User: How can a small binder grip a surface where a tryptophan and a leucine lie among arginines, glutamates and exposed backbone? The target is an ABM domain-containing protein from Actinomycetes, and the minibinder has 78 residues.

Target: MLLRIRVAEGQEERFEELWRAHSETVRSFTDNHGQQLLRTRGERGSYTVLTDWTDEPSFRAFERSPEQQAYLRELWAIRSGGEMQLLDLVHTLSPATPAEA

Starting design: STRREREKRRALRELAAKLAPVLEDFRRGPSRAALERAYDRVFELYDDFVDEHPRFGGAGATLAFDAGHALFLVYRAQ

Here is the predicted structure of the unmutated complex.
């Protein structure tokens, strides 16, 4: 899942704190395989969230959870826009392991 | 494809048409309880949309979240 999110002016730190706190709940879902919060360089209030899931049904079960819905209600106060995409992982390439070279 | 894009636009227009009355009804009687019921309705409409149009779920999520934010702005203005 890729989510582009714009945060209302003055709410940037609140959003980052809210996301970090909520990430512990997201971690508790065994079908979650990772989370990243990225901020666009040179553009205040512009973020990208990346979350990795076993499959779409697993993501939808999480999305329907009371915990996720409570989080989204809090976000409605501070998010001014954004877009969500579900993406298929085509390739993952690990960096070379220097100790084995 | 162009056909896929027309299907997507049609599906999103249908969702927007279902979301619009939620906001209109909320404007007529804004309260904390009404806001929570409106949020519940937004989640329900989004869930139905995803079940019917799974491949457009991301665009549906965008519409639903924008509707929830609009509800918040109306409530805050009270």
């Amino acid at each position: 899942m890729l989510l582009r999110i714009r945060v209302a002016e003055g709410q940037e730190e609140r959003f980052e704190e809210l996301w970090r706190a909520h990430s512990e709940t997201v971690r508790s879902f065994t079908d979650n395989h990772g989370q990243q919060l990225l901020r666009t360089r040179g553009e205040r209030g512009s973020y990208t969230v990346l979350t990795d899931w076993t499959d779409e049904p697993s993501f939808r079960a999480f999305e329907r959870s009371p915990e996720q819905q409570a989080y989204l209600r809090e976000l409605w106060a501070i998010r001014s826009g954004g877009e969500m995409q579900l993406l298929d992982l085509v390739h993952t390439l690990s960096p070379a392991t220097p100790a084995e070279a | 494809s162009t056909r896929r894009e027309r299907e997507k636009r049609r599906a999103l227009r249908e969702l927007a048409a279902k979301l619009a009355p939620v906001l209109e009804d909320f404007r007529r009687g804004p309260s904390r309880a009404a806001l929570e019921r409106a949020y519940d309705r937004v989640f329900e409409l989004y869930d139905d949309f995803v079940d019917e149009h799974p491949r457009f779920g991301g665009a549906g999520a965008t519409l639903a979240f924008d509707a929830g934010h609009a509800l918040f702005l109306v409530y805050r203005a009270q």

Model: It has to cover nonpolar surface while leaving charged and polar groups with partners or access to water. This binder faces the site with helices 2 and 3. All structures and binding outcomes here are computed, not measured.

User: In helix 3, the binder's His69 hydrogen-bonds to the backbone of target Trp76 and Arg79 and rests against Ser80. Is H69L neutral for binding?

Model: No, it is predicted to be detrimental, so the starting design remains the current lead. Leucine keeps only the Ser80 contact, and binder Phe65 loses target Leu75. The likely cost is giving up hydrogen bonds without gaining packing.

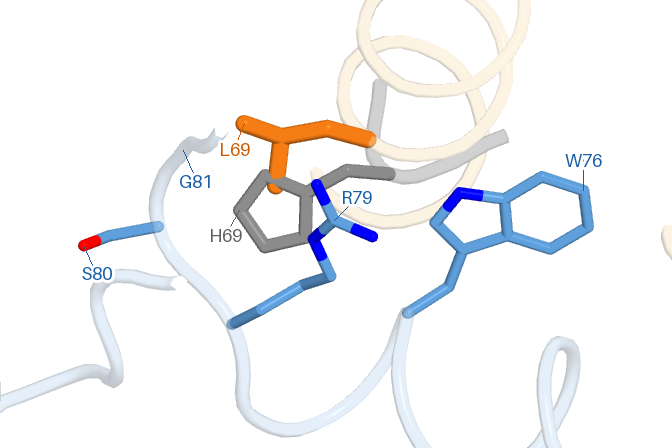
H69L beside target Trp76, Arg79 and Ser80, with the old side chain gray, the new one orange and target residues blue. Dashes in these pictures mark polar contacts in a single prediction; some don't hold up in repeat predictions, and the text doesn't count them.

User: Binder Phe65 lies against target Leu72, Leu75, Trp76 and Arg79, with a backbone hydrogen bond to Trp76, which binder Gly68 only grazes. How do F65Y and G68F together affect the bound state?

Model: It is predicted to be greatly destabilised, and no reliable bound arrangement emerges. Crowding near Trp76 is plausible, but neither edit can be blamed alone.

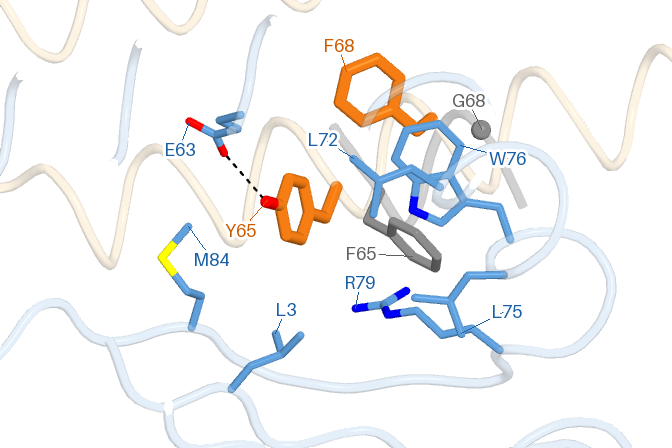
F65Y and G68F with target Leu72, Leu75, Trp76 and Arg79.

User: Pro54, in a binder loop, hardly reaches target Glu56 and Arg60. How does P54R alter the interaction?

Model: The modelled interaction is essentially unaltered, and the edit is not kept. Arginine meets Glu56 without forming a salt bridge, perhaps too peripheral a contact to matter.

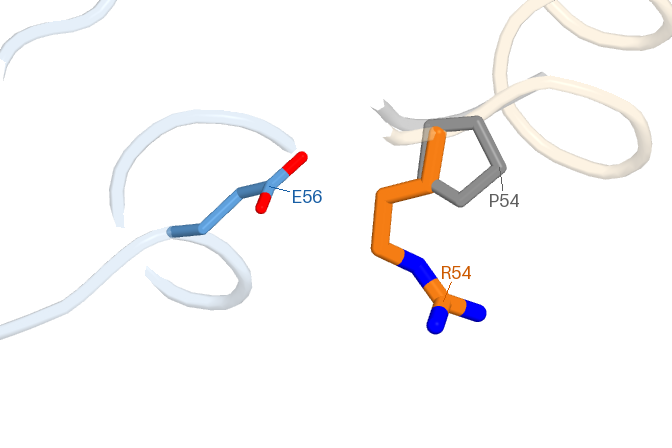
P54R beside target Glu56.

User: Is H69W neutral, given the binder histidine's hydrogen bonds to the target backbone?

Model: Yes, it is predicted to be about neutral, so His69 stays. Tryptophan loses those bonds but spreads across target Ala77, Ile78, Arg79 and Ser80. That broader packing may supply the compensation that leucine lacks.

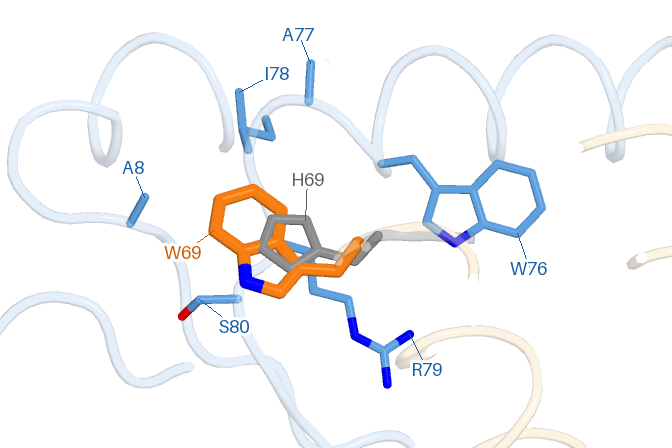
H69W with target Ala77, Ile78, Arg79 and Ser80.

User: Ala64, on binder helix 3, just brushes target Trp76. How would you characterise the impact of A64L on the bound state?

Model: Its computed stability hardly changes, and the edit is dropped. Leucine packs against Trp76 while binder Val42 loses that contact, so one may simply replace the other.

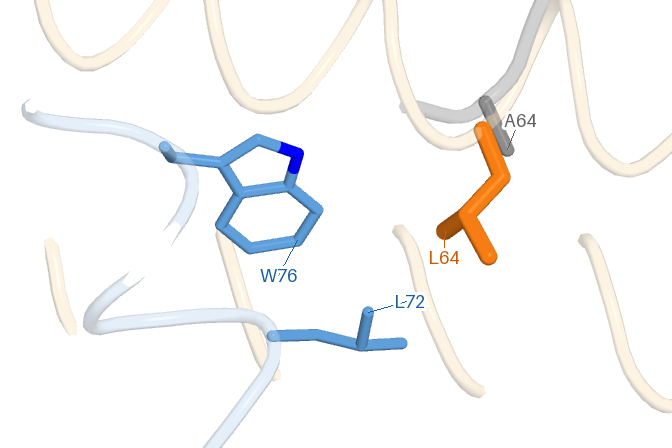
A64L near target Leu72 and Trp76.

User: F65A removes the binder ring that touches target Leu72, Leu75, Trp76 and Arg79. What happens to the interaction?

Model: It is predicted to be enhanced, and this design becomes the current lead. Alanine still touches Trp76 and Arg79. Binder Asp66 gains a salt bridge to Arg79 and His69 packs against that arginine, although Phe72 loses Trp76. The smaller side chain may let helix 3 settle better against the target.

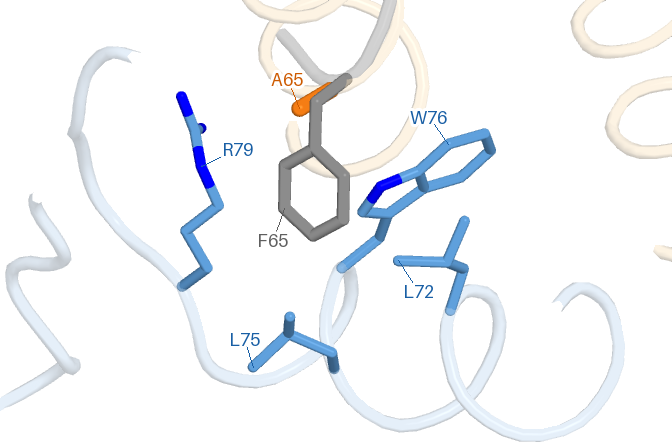
F65A with target Leu72, Leu75, Trp76 and Arg79.

User: On binder helix 2, Phe43 nestles among target Gln69, Leu72, Arg73 and Trp76. Is F43T a neutral change?

Model: No, it is predicted to be highly detrimental, leaving no dependable placement for the binder. A short, polar threonine probably cannot cover the surface that the ring buries, and Phe43 stays.

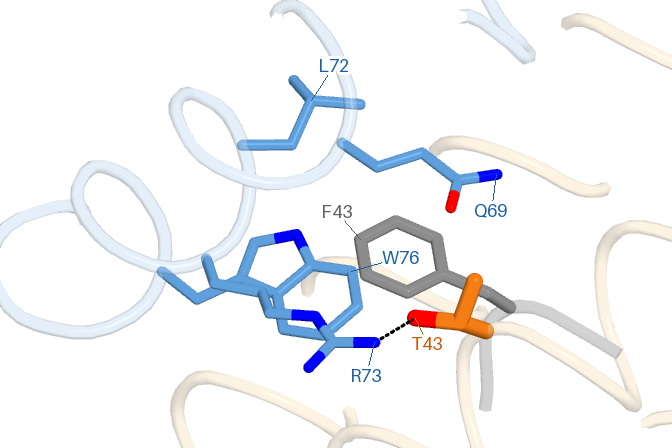
F43T with target Gln69, Leu72, Arg73 and Trp76.

User: The neighbouring binder residue, Val42, touches target Trp76. What does V42M do to the bound state?

Model: The prediction is that it is destabilised, so valine stays. Methionine touches the same tryptophan, and the contacts do not explain the loss.

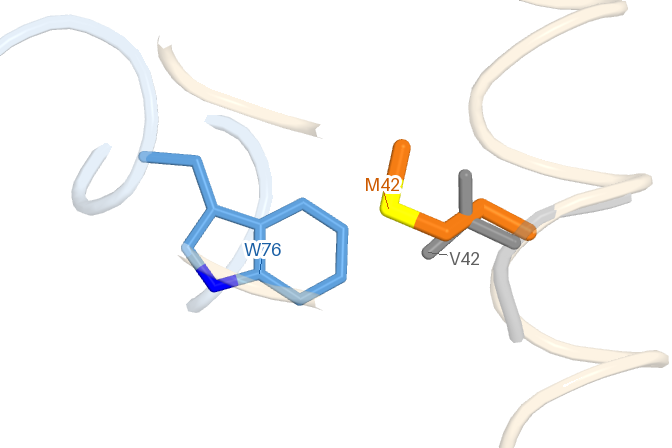
V42M beside target Trp76.

User: Asp47, on binder helix 2, lies against target Arg64 and forms a salt bridge with it. State how D47F alters the interaction.

Model: The computed interaction is enhanced, and D47F joins F65A in the current lead. Phenylalanine contacts target Glu63, Arg64 and Gln69. These polar side chains have hydrocarbon stems, and covering them may be worth more than an exposed salt bridge.

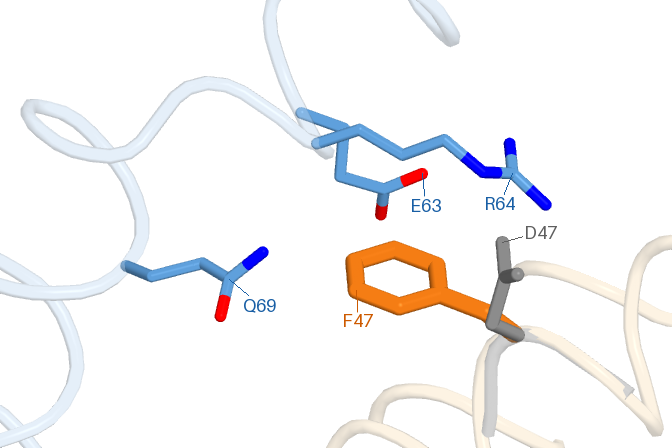
D47F with target Glu63, Arg64 and Gln69.

User: Binder Tyr39, in helix 2, rests on target Arg73 and Trp76. Binder His69 still bonds to the Trp76 and Arg79 backbone and touches Arg79 and Ser80. Are Y39L and H69Q together neutral?

Model: No, the pair is predicted to be beneficial, and both enter the current lead. Leu39 keeps the same partners. Binder Gln69 hydrogen-bonds to target Arg79 and the backbone of Ser80 and Gly81, while packing against Arg79 and Ser80. Binder Thr62 recovers its starting contacts with target Glu83 and Met84, and Phe72 reaches Arg73. A better polar fit along the strand may contribute, but the edits' effects cannot be separated.

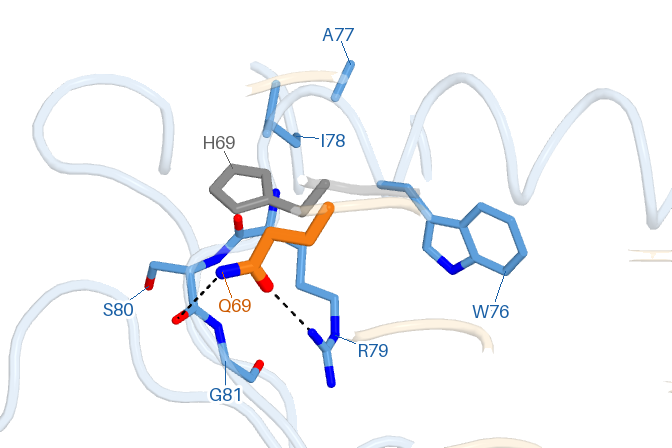
H69Q with target Arg79, Ser80 and Gly81.

User: Binder Leu39 now covers target Arg73 and Trp76, while Thr62, in helix 3, touches Glu83 and hydrogen-bonds to the Met84 backbone. How do L39Y and T62D affect the bound state?

Model: It is destabilised in the prediction, and neither edit is kept. Both positions retain their partners, but binder Gln69 trades its Ser80 backbone bond for one to Arg79 and loses packing there, while Phe72 leaves Arg73. Aspartate may be repelled by Glu83, though the returning tyrosine could also be responsible.

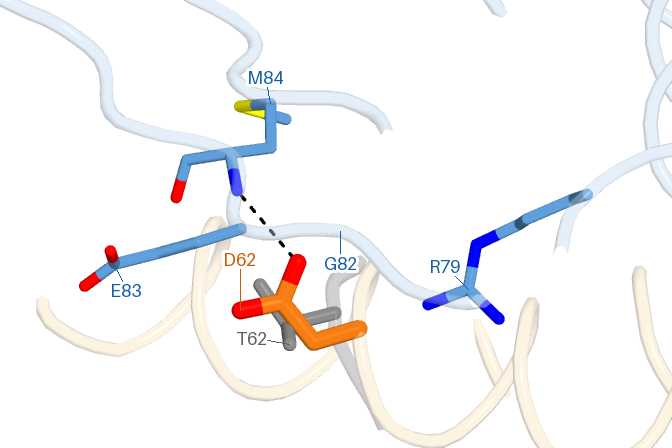
T62D with target Gly82, Glu83 and Met84.

User: Binder Ala65 sits against target Trp76 and Arg79. How does A65W change the interaction?

Model: The predicted interaction is greatly diminished, so alanine stays. Tryptophan keeps those partners and also reaches target Leu3 and Leu72. Since alanine outperforms phenylalanine too, bulk here probably hinders the seating of the helix despite the added contacts.

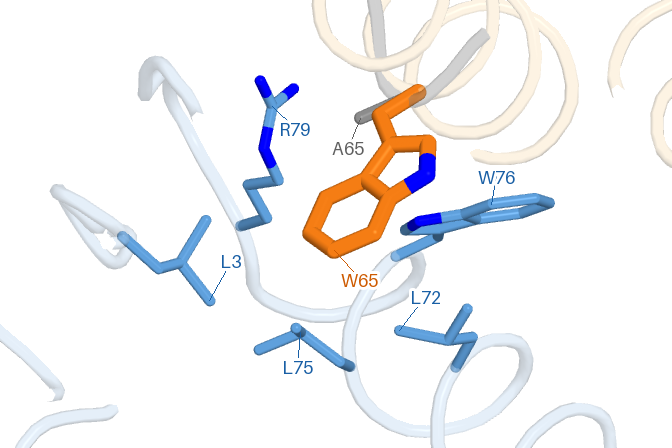
A65W with target Leu3, Leu72, Trp76 and Arg79.

User: On binder helix 3, Ala61 contacts target Met84 and Ala64 skims Trp76. Is combining A61F and A64F neutral?

Model: No, it is predicted to be strongly detrimental, and the current lead stands. Phe61 meets target Leu3 and Met84, and Phe64 meets Leu72 and Trp76. Binder Ala65 gains a backbone hydrogen bond to Trp76, but Val42 loses that tryptophan and Thr62 loses Glu83 and Met84. One or both rings may push their neighbours off the target.

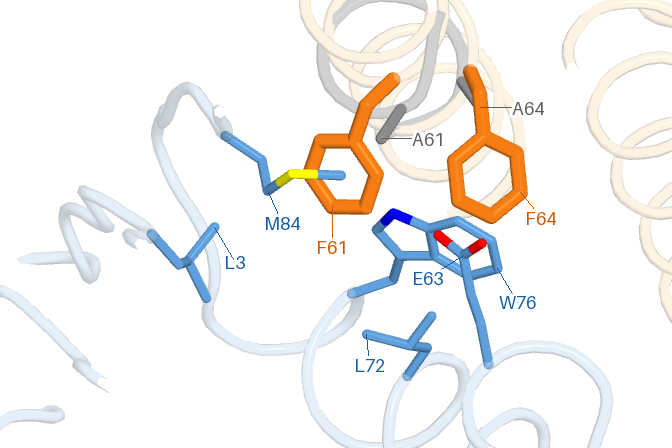
A61F and A64F with target Leu3, Leu72, Trp76 and Met84.

User: Further along binder helix 3, Phe72 lies over target Arg73, Trp76 and Ala77. What is the impact of F72H on the bound state?

Model: Its predicted stability is about the same, and Phe72 stays. Histidine still covers Trp76 and Ala77, and a hydrogen bond to the Arg73 backbone may offset the packing lost there.

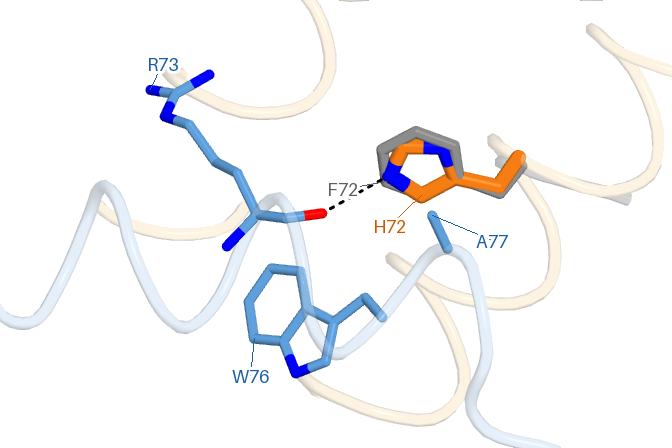
F72H with target Arg73, Trp76 and Ala77.

User: Binder Pro54 has only glancing contact with target Glu56 and Arg60. State how P54S alters the interaction.

Model: It leaves the modelled interaction much as it is and is not carried forward. Serine is just as marginal to the interface, which suggests that this loop position contributes little.

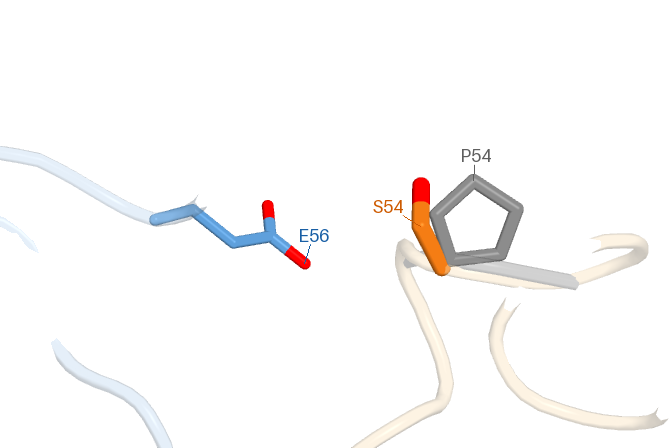
P54S near target Glu56.

User: Binder Thr62 rests on target Glu83 and bonds to the Met84 backbone. Is T62H neutral for binding?

Model: No, it is predicted to be detrimental. Histidine exchanges those contacts for a hydrogen bond to the backbone of target Gly82. The compact threonine probably fits this strand better.

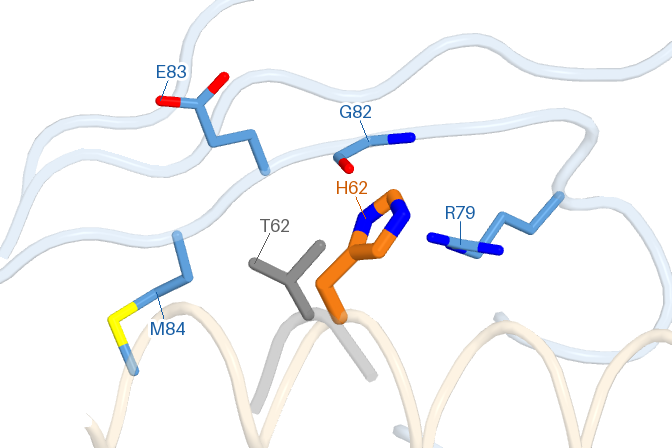
T62H with target Gly82, Glu83 and Met84.

User: Which design is best overall?

Model: The one carrying Y39L, D47F, F65A and H69Q, which is predicted to bind far better than the starting design.

Its sequence: STRREREKRRALRELAAKLAPVLEDFRRGPSRAALERALDRVFELYFDFVDEHPRFGGAGATLAADAGQALFLVYRAQ

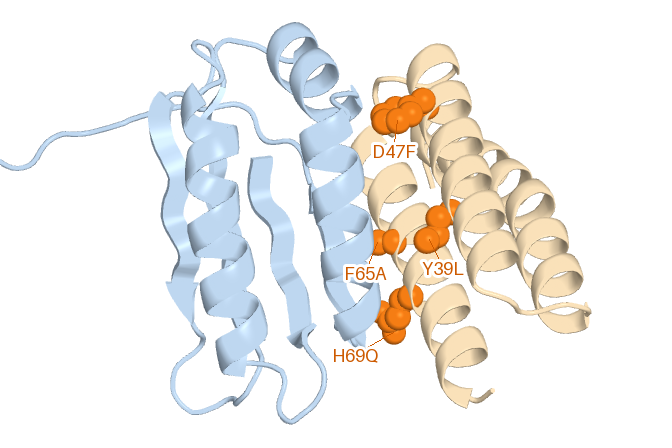
The whole final complex, with the target pale blue, the binder pale orange and side chains that differ from the start as orange spheres.

User: What does this target want from a binder?

Model: The predictions favor nonpolar cover around target Trp76, supplied by binder Leu39, Val42, Phe43, Ala65 and Phe72. Size matters at each site: phenylalanine is preferred to threonine at 43, valine to methionine at 42, and alanine to large rings at 65, while 72 also accepts histidine. At 47, they favor an aromatic ring across target Glu63, Arg64 and Gln69.

Around that core, the best model pairs binder acids with target arginines: Glu36 and Asp40 with Arg73, Asp51 with Arg64, and Asp66 with Arg79. Binder Tyr46 hydrogen-bonds to Arg60 and Glu63, though no edit tests any of these pairings directly. Along the target strand, the favored design uses uncharged hydrogen-bonding side chains, binder Thr62 and Gln69, while loop position 54 appears tolerant.

The predictions argue against histidine at 62, losing hydrogen bonds at 69 without compensating packing, and crowding helix 3 with large rings, whether at 65 or at 61 and 64 together.